# Review of a nanobody against an SRPBCC family protein

## The surface under the binder

The target is an SRPBCC family protein from Actinomycetota, and the sequence used may be one domain of it. The binder, a nanobody, covers a largely greasy surface made of two parts. One is a run of loops containing Leu78, Pro80, Leu81, Pro82, Pro106, Val136 and Gly138. The other is a helix that presents Leu139, Ile142, Lys145, Ala146 and Ser149. Nonpolar side chains dominate, with a positive charge at Lys145 and a polar edge at Ser149.

The starting nanobody meets this surface with all three of its variable loops, CDR1, CDR2 and CDR3. Val32 in CDR1 rests against Ile142. In CDR2, Leu52, Leu53, Phe56 and Asn58 cover the proline-rich loops and the start of the helix. In CDR3, Leu100, Val103, Glu104, Ile106 and Phe107 lie mostly along the helix, with Ile106 and Phe107 also reaching Pro80.

The structures are computed models, and every verdict on binding is a prediction drawn from them, not a measurement. Binder residues are numbered sequentially along the chain, not by an antibody scheme.

Target sequence: MDGYCESTLSTPSERISRPMPTPTRVHVTHRFVSPPEVVFAALSEHENLGPLFLAKIGRVRDGDTSRNGVGSTRSLKLGPLPAFEETTITSEPNSLIEYRITKGGPLRGHWGVQKFTPTTDGGTELDYTIGFDAPVPGLAAIVGKALTSSISKNLSSLAP

Starting binder sequence: QVQLQESGGGLVAAGGSLRLSCAASGNTDNIVYTGWYRQAPGKERELVASILLGGFTNYADSVKGRFTISRDNAKNTVYLAMASLKPEDTAVYYCAANDLSNVEGIFGGVENAQYWGQGTQVTVSS

Predicted starting complex, target first:
């Protein structure tokens, strides 16, 4: 049984690559003294991230197999923007969190990626990127600048 | 480089209405956020309503359904229409704004606003 035929030139729809990622609007790196398991746990805990994003945050639901893992969803109210929900789509312990907006808000093509790398002195290097567009000219840049400033200033509050 | 001038305050009976105006002058082309804040005696200044580039608005829970923020781009003026006023709405009302160079203040609360007006008094008698 094999419903897949790989020997022919793909159809036009199969030649259409996945959509180009939206532009990166936020790129923050931060060095923590804390080890990766501490930093990963802190960034996984949705209800504690309000200061990071300068947002009111609530929990919409737990993850499919763990409270903060894949499928876990938070609601965010970010200043004057309509509320929206972000869902974790990748949770590789101590290494990688990926998430995206799954409901609401004016942002389009949103993605968020947090990469955790152990440092030789026992700490963690975080590489955090967020991308998105918006249907209103200038809005994506405004939101990106605000998030970059807030995240840069407040990451240290999550762990030493 | 931006000056904000509030007007429209005054004394009004409970249940009445007022419309506040915040006129912006100077280097206004890059203003992307305007907010109305208020401070009652002995209390901290709080956000009442705000409007962001693209027409997105936000309201404090205490004023939802009673107050409306709007913008007239031709006049560089933001309005706060206040209806069904209550004595607890009594305060000095301040207009504040941020331009493209300081957008992080849009989300960070009162202390992060970049430009401020002088305030206008609203007094609601019982």
């Amino acid at each position: 049984m094999d419903g897949y035929c790989e020997s022919t030139l793909s159809t036009p729809s199969e030649r259409i690559s996945r959509p180009m990622p939206t532009p990166t609007r936020v790129h923050v790196t931060h060095r923590f003294v804390s080890p990766p398991e501490v930093v990963f746990a802190a960034l996984s805990e949705h209800e504690n991230l309000g200061p990071l994003f300068l947002a009111k945050i609530g929990r919409v639901r737990d993850g499919d197999t763990s409270r903060n893992g894949v499928g876990s969803t938070r609601s965010l109210k970010l200043g004057p923007l309509p509320a929206f929900e972000e869902t974790t789509i990748t949770s590789e312990p101590n290494s990688l969190i990926e998430y995206r907006i799954t409901k609401g808000g004016p942002l389009r093509g949103h993605w968020g990626v947090q990469k955790f790398t152990p440092t030789t002195d026992g700490g963690t290097e975080l590489d955090y990127t967020i991308g998105f567009d918006a249907p209103v000219p200038g809005l994506a840049a405004i939101v990106g600048k605000a998030l970059t400033s807030s995240i840069s200033k407040n990451l240290s509050s999550l762990a030493p | 480089q931006v000056q904000l001038q509030e007007s429209g305050g005054g004394l009004v009976a409970a249940g009445g209405s007022l419309r506040l105006s915040c006129a912006a002058s100077g280097n206004t082309d890059n203003i992307v956020y305007t907010g109305w804040y208020r401070q009652a005696p002995g209390k901290e200044r709080e956000l009442v309503a705000s409007i962001l580039l693209g027409g997105f608005t936000n309201y404090a829970d205490s004023v939802k359904g009673r107050f409306t923020i709007s913008r007239d781009n031709a006049k560089n003026t933001v309005y706060l229409a206040m209806a069904s006023l209550k004595p607890e709405d009594t305060a000095v009302y301040y207009c504040a704004a941020n331009d493209l160079s300081n957008v992080e203040g849009i989300f960070g609360g009162v202390e992060n606003a970049q430009y401020w007006g002088q305030g206008t008094q609203v007094t609601v008698s019982s």

## Glutamate in place of Leu100, methionine in place of Ile106

This candidate carries two CDR3 edits, glutamate in place of Leu100 and methionine in place of Ile106. Its predicted affinity increases greatly over the starting design, and it becomes the baseline. Leu100 packs against the target's Ile142 and makes a backbone hydrogen bond to Lys145; Glu100 gives up the packing but keeps the backbone bond. Ile106 touches only Pro80, whereas Met106 reaches Leu81, Val143 and Ala146. Elsewhere, the binder's Phe56 gains Pro80, and its Glu104 gains a hydrogen bond to Ser149 and a salt bridge with Lys153. Methionine's longer nonpolar side chain probably suits this greasy patch, but the two edits are not separated, so neither can claim the gain.

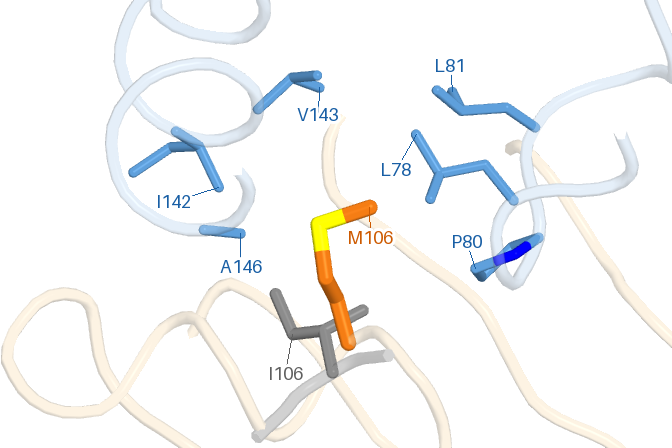
Methionine in place of Ile106 (old side chain gray, new one orange), with the target's Leu78, Pro80, Leu81, Ile142, Val143 and Ala146 in blue. Dashes in these pictures mark polar contacts in a single prediction; the text counts only contacts that most of the models share.

## Proline in place of Val103

The next edit puts proline in place of Val103, in CDR3. The candidate is predicted to bind much more tightly than the baseline and replaces it. Both side chains pack against the same target residues, Ile142, Lys145 and Ala146. Phe107 of the binder gains contact with Leu147, while Glu104 loses its hydrogen bond to Ser149. The direct contacts at position 103 therefore do not explain the gain. Proline's stiffer backbone may help hold the loop in a suitable shape, though that is only an inference.

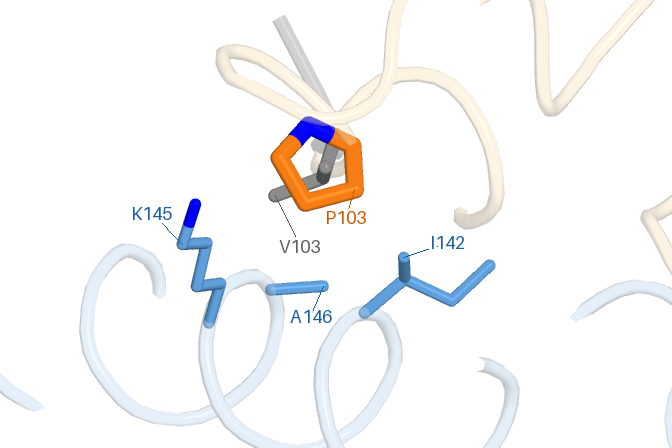
Proline in place of Val103, with the target's Ile142, Lys145 and Ala146.

## Tyrosine in place of Ser50

Here tyrosine stands in place of Ser50, in CDR2. Predicted affinity decreases sharply, and the baseline stands. Ser50 is a small residue that only grazes the target's Pro80. With tyrosine, the model no longer settles on a reliable placement of the binder, so there are no new contacts to interpret. The much larger side chain may simply not fit where serine sits.

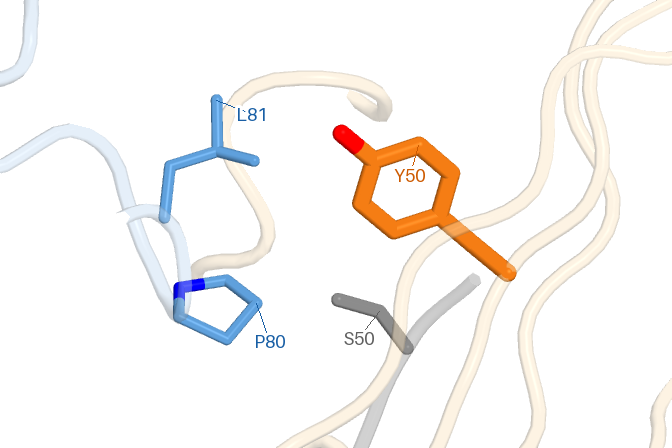
Tyrosine in place of Ser50, with the target's Pro80 and Leu81.

## Aspartate in place of Pro103

This candidate returns to position 103 with aspartate in place of Pro103. It is predicted to bind far more weakly than the baseline, which is kept. Pro103 packs against Ile142, Lys145 and Ala146 on the target's helix; with aspartate, no dependable interface is modelled. Lys145 might seem to invite a negative charge, but aspartate also gives up nonpolar surface facing Ile142 and Ala146, which is a likely part of the cost.

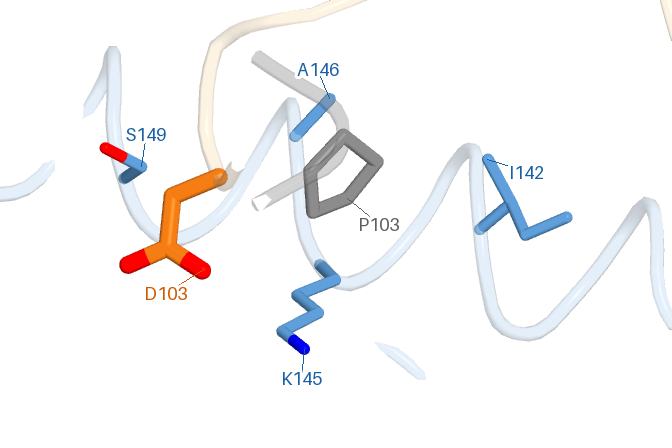
Aspartate in place of Pro103, with the target's Ile142, Lys145, Ala146 and Ser149.

## Glutamate in place of Phe56

The edit is glutamate in place of Phe56, in CDR2. A large drop in predicted affinity follows, and the baseline is unchanged. Phe56 covers five target residues: Pro80, Leu81, Pro82, Pro106 and Leu139. Glu56 makes only slight contact with Pro80 and Val136. The disturbance spreads: Leu52 loses Leu81, Leu53 loses Gly138 and Pro103 loses Ile142, while Met106 gains Ile142. A charged side chain is probably a poor substitute for an aromatic ring among prolines and leucines.

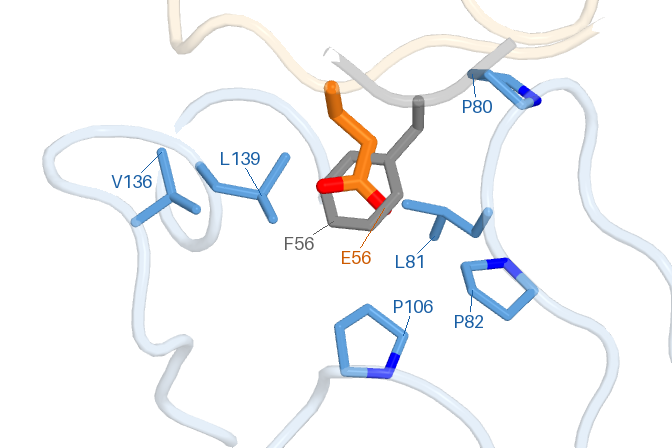
Glutamate in place of Phe56, with the target's Pro80, Leu81, Pro82, Pro106, Val136 and Leu139.

## Isoleucine in place of Leu52, lysine in place of Ser101

Two edits arrive together, isoleucine in place of Leu52 in CDR2 and lysine in place of Ser101 in CDR3. The pair is predicted to bind more weakly, so the baseline carries on. Leu52 packs against Pro80, Leu81 and Leu139; Ile52 keeps only Pro80. At position 101, serine and lysine alike make only marginal contact with the target's Lys145. The lost packing at 52 and the like charges near Lys145 could both contribute, but this candidate cannot apportion the loss.

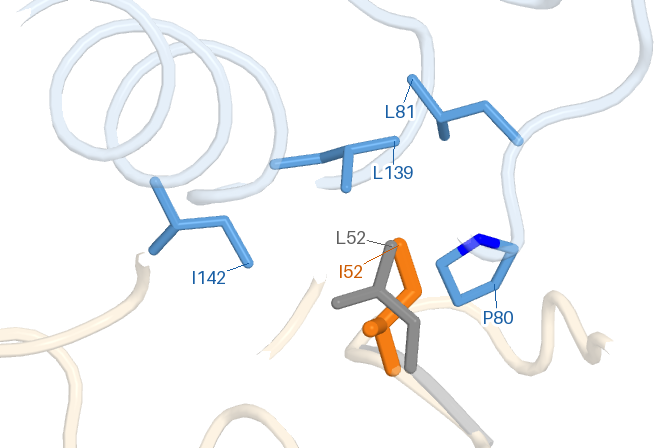
Isoleucine in place of Leu52, with the target's Pro80, Leu81, Leu139 and Ile142.

## Tyrosine in place of Met106

Tyrosine now takes the place of Met106, in CDR3. Predicted affinity decreases by a large margin, and the baseline holds. Met106 packs against Leu81, Val143 and Ala146. Tyr106 keeps Ala146 and gains Ile142, but loses Leu81 and Val143. Neighbouring binder residues shift too: Leu52 loses Leu139, Phe107 loses Ser150, and Pro103 exchanges Ile142 for Ser149. The bulkier, more polar tyrosine probably fits this nonpolar patch less well than methionine.

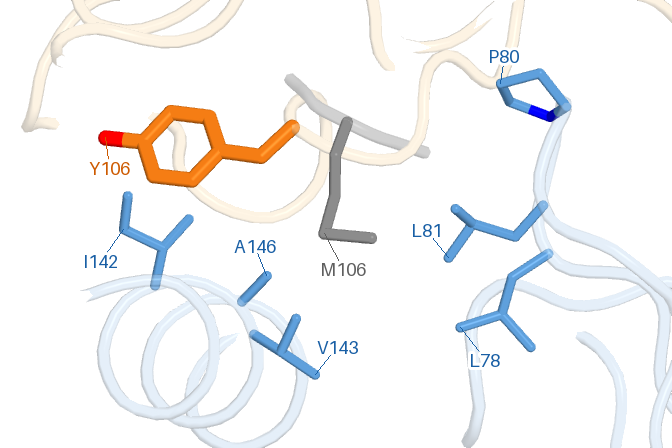
Tyrosine in place of Met106, with the target's Leu78, Pro80, Leu81, Ile142, Val143 and Ala146.

## Aspartate in place of Asn58

This edit places aspartate in place of Asn58, at the CDR2 edge of the interface. Predicted affinity is essentially unchanged, and the baseline is retained. Asn58 packs against Gly79 and Pro80. Asp58 keeps Pro80, loses Gly79 and forms a salt bridge with the target's Lys77. Glu104 also gains packing and a hydrogen bond at Ser149, while Phe107 loses Leu147. The opposite charge suits Lys77, but the gains and losses seem roughly to cancel.

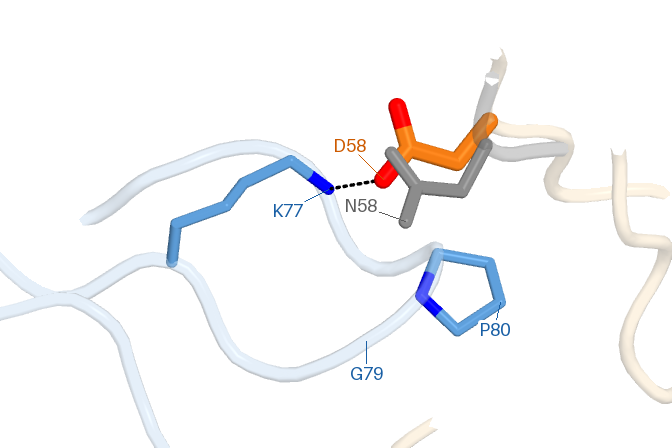
Aspartate in place of Asn58, with the target's Lys77, Gly79 and Pro80.

## Leucine in place of Phe56

Position 56 is tested again, with leucine in place of Phe56. The candidate is predicted to bind more weakly, and the baseline remains. Leu56 still packs against Pro80 and Pro82 but loses Leu81, Pro106 and Leu139, and the binder's Leu52 also loses Leu81. Leucine is nonpolar, as the site seems to require, but it is smaller than phenylalanine and probably covers less of the surface.

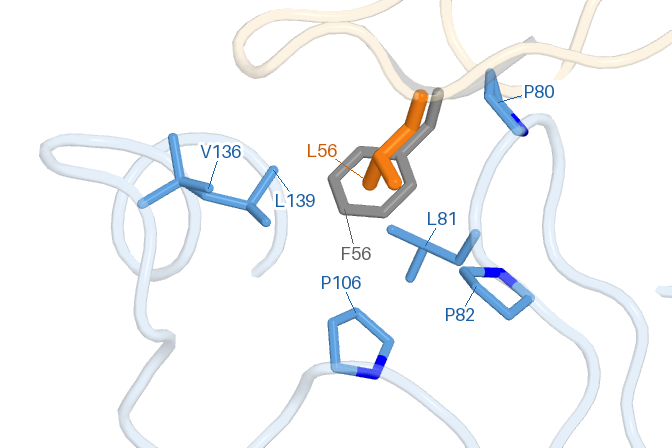
Leucine in place of Phe56, with the target's Pro80, Leu81, Pro82, Pro106, Val136 and Leu139.

## Lysine in place of Tyr33

In CDR1, lysine stands in place of Tyr33. Predicted affinity falls steeply, leaving the baseline as it was. Tyr33 makes only light contact with the target's Pro80, and the lysine version yields no trustworthy interface to compare. So slight a contact does not account for so large a loss. Replacing an aromatic ring with a positive charge beside a nonpolar proline may be part of it.

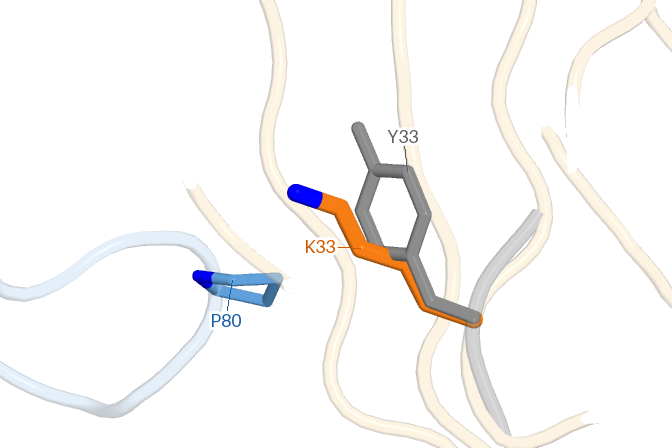
Lysine in place of Tyr33, with the variant laid onto the earlier design's pose beside the target's Pro80.

## Tyrosine in place of Phe56, leucine in place of Glu100

This candidate combines tyrosine in place of Phe56 with leucine in place of Glu100. It is predicted to bind much more weakly, and the baseline stays. Tyr56 packs against Val136 and Leu139 but gives up Pro80, Leu81, Pro82 and Pro106. Glu100 lightly touches Ile142 and Lys145; Leu100 touches only Lys145, and no more firmly. Leu53 also loses Gly138 and Pro103 loses Ile142, while Glu104 gains a hydrogen bond to Ser149. Tyrosine's added polar group may be unwelcome among the prolines, but the share owed to each edit is unknown.

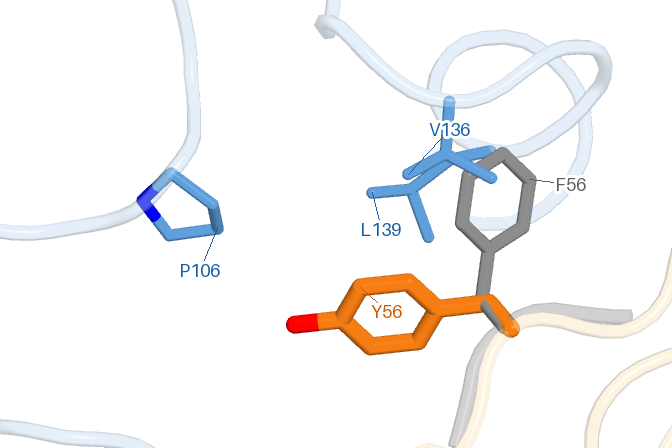
Tyrosine in place of Phe56, with the old binder laid onto the new pose and the target's Pro106, Val136 and Leu139 shown.

## Isoleucine in place of Ser101

Position 101, in CDR3, now carries isoleucine in place of Ser101. Predicted affinity decreases greatly, and the baseline is kept. Ser101 only skims Lys145, whereas Ile101 packs against Ile142 and Ala146. Those added contacts come as Phe107 loses Leu147 and Ser150. One reading is that the bulkier side chain crowds the loop and disturbs Phe107.

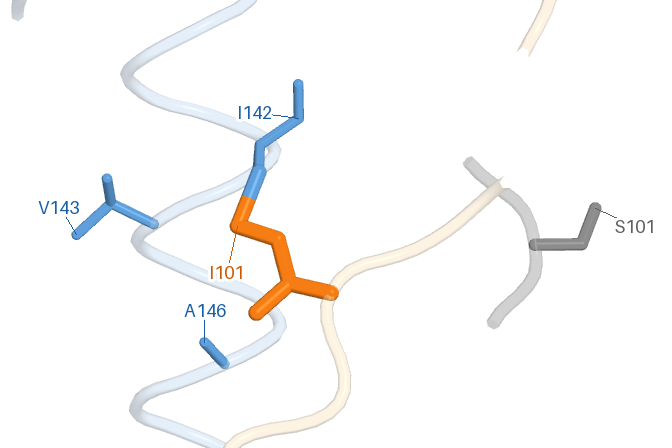
Isoleucine in place of Ser101, with the old binder laid onto the new pose and the target's Ile142, Val143 and Ala146 shown.

## Methionine in place of Phe56

Methionine takes the place of Phe56. The candidate is predicted to bind more weakly than the baseline, which stands. Met56 comes close to the original footprint, keeping Pro80, Leu81, Pro82 and Leu139 and losing only Pro106, though Leu52 again loses Leu81. Methionine is nonpolar and long but has no aromatic ring, and that flat, rigid face may be what the site misses.

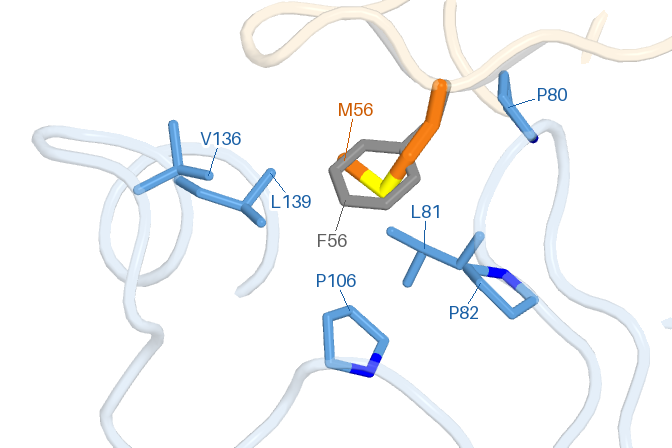
Methionine in place of Phe56, with the target's Pro80, Leu81, Pro82, Pro106, Val136 and Leu139.

## Tyrosine in place of Glu100, leucine in place of Phe107

Two CDR3 edits are paired here, tyrosine in place of Glu100 and leucine in place of Phe107. Predicted affinity drops far below the baseline, which is unchanged. Glu100 has only light contact with Ile142 and Lys145, while Phe107 packs against Leu54, Ala146, Leu147 and Ser150. The edited binder has no reliable modelled placement. Leucine's smaller, nonaromatic side chain may fill the Phe107 site poorly, but the effects of the two edits cannot be separated.

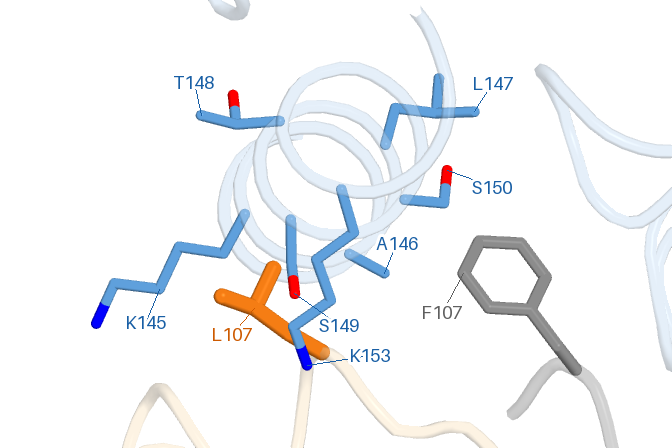
Leucine in place of Phe107, with the variant laid onto the earlier design's pose and the target's Lys145, Ala146, Leu147, Thr148, Ser149, Ser150 and Lys153 shown.

## Aspartate in place of Asn58, valine in place of Pro103

This candidate joins aspartate in place of Asn58 to valine in place of Pro103. It is predicted to bind more weakly, and the baseline continues. Asp58 again forms the salt bridge with Lys77 and keeps Pro80 without Gly79. Val103 touches the same three residues as Pro103: Ile142, Lys145 and Ala146. Tyr33 gains packing on Pro80 and Glu104 gains packing and a hydrogen bond at Ser149, while Phe107 loses Leu147. Since aspartate alone is close to neutral, the loss hints at a cost from valine, but the contacts do not show why.

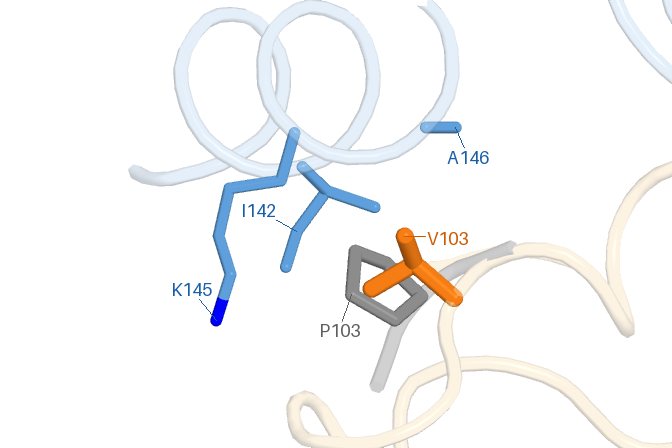
Valine in place of Pro103, with the target's Ile142, Lys145 and Ala146.

## Asparagine in place of Leu53

The last edit is asparagine in place of Leu53, in CDR2. The candidate is predicted to bind far more weakly than the baseline. Leu53 packs against Gly138 and Ile142; Asn53 only brushes Leu139 and Ile142. Pro103 also loses Ile142, and new Glu104 contacts with Ser149 do not make up the difference. A polar side chain is probably a poor match for this nonpolar spot.

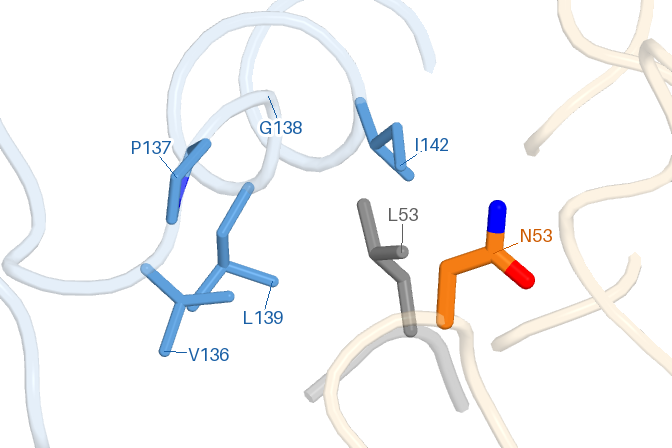
Asparagine in place of Leu53, with the target's Val136, Pro137, Gly138, Leu139 and Ile142.

## The design that stands

The best design is the starting nanobody with three CDR3 edits: glutamate in place of Leu100, proline in place of Val103 and methionine in place of Ile106. It is predicted to bind far more tightly than the start, and its modelled interface is confident.

Final binder sequence: QVQLQESGGGLVAAGGSLRLSCAASGNTDNIVYTGWYRQAPGKERELVASILLGGFTNYADSVKGRFTISRDNAKNTVYLAMASLKPEDTAVYYCAANDESNPEGMFGGVENAQYWGQGTQVTVSS

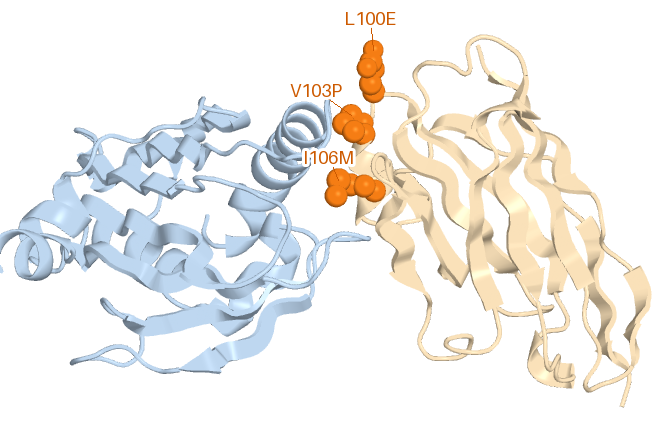
The whole final complex, with the target pale blue, the binder pale orange and the side chains that differ from the start as orange spheres.

## What this target wants from a binder

The predictions favor a broad nonpolar interface. Position 56 is the clearest case: phenylalanine spans the target's proline-rich loops and Leu139, and leucine, methionine and glutamate each do worse alone, glutamate by the most. Tyrosine also fares badly there, though only alongside a second edit. Position 53 favors leucine over asparagine against Gly138 and Ile142. Leucine at 52 and phenylalanine at 107 look worth keeping, but their replacements were tried only in pairs.

Along the helix, position 106 favors methionine over tyrosine; its advantage over isoleucine is less certain because that edit came with another. At 103, proline is favored over valine and strongly over aspartate, even though valine makes the same contacts.

Light contact does not mean freedom to change. Large losses follow tyrosine at 50, lysine at 33 and isoleucine at 101, so the small serines and Tyr33 are best left alone. Glutamate at 100 belongs to the best design, but its own contribution remains unresolved.

Charge seems tolerable at the rim, where aspartate at 58 can pair with Lys77 at no clear gain or loss. The hydrogen bond from Glu104 to Ser149 is no reliable guide, since it appears in several weaker candidates and is absent from the best. What to avoid is a charged or polar side chain in the nonpolar center, or added bulk where a small residue already fits.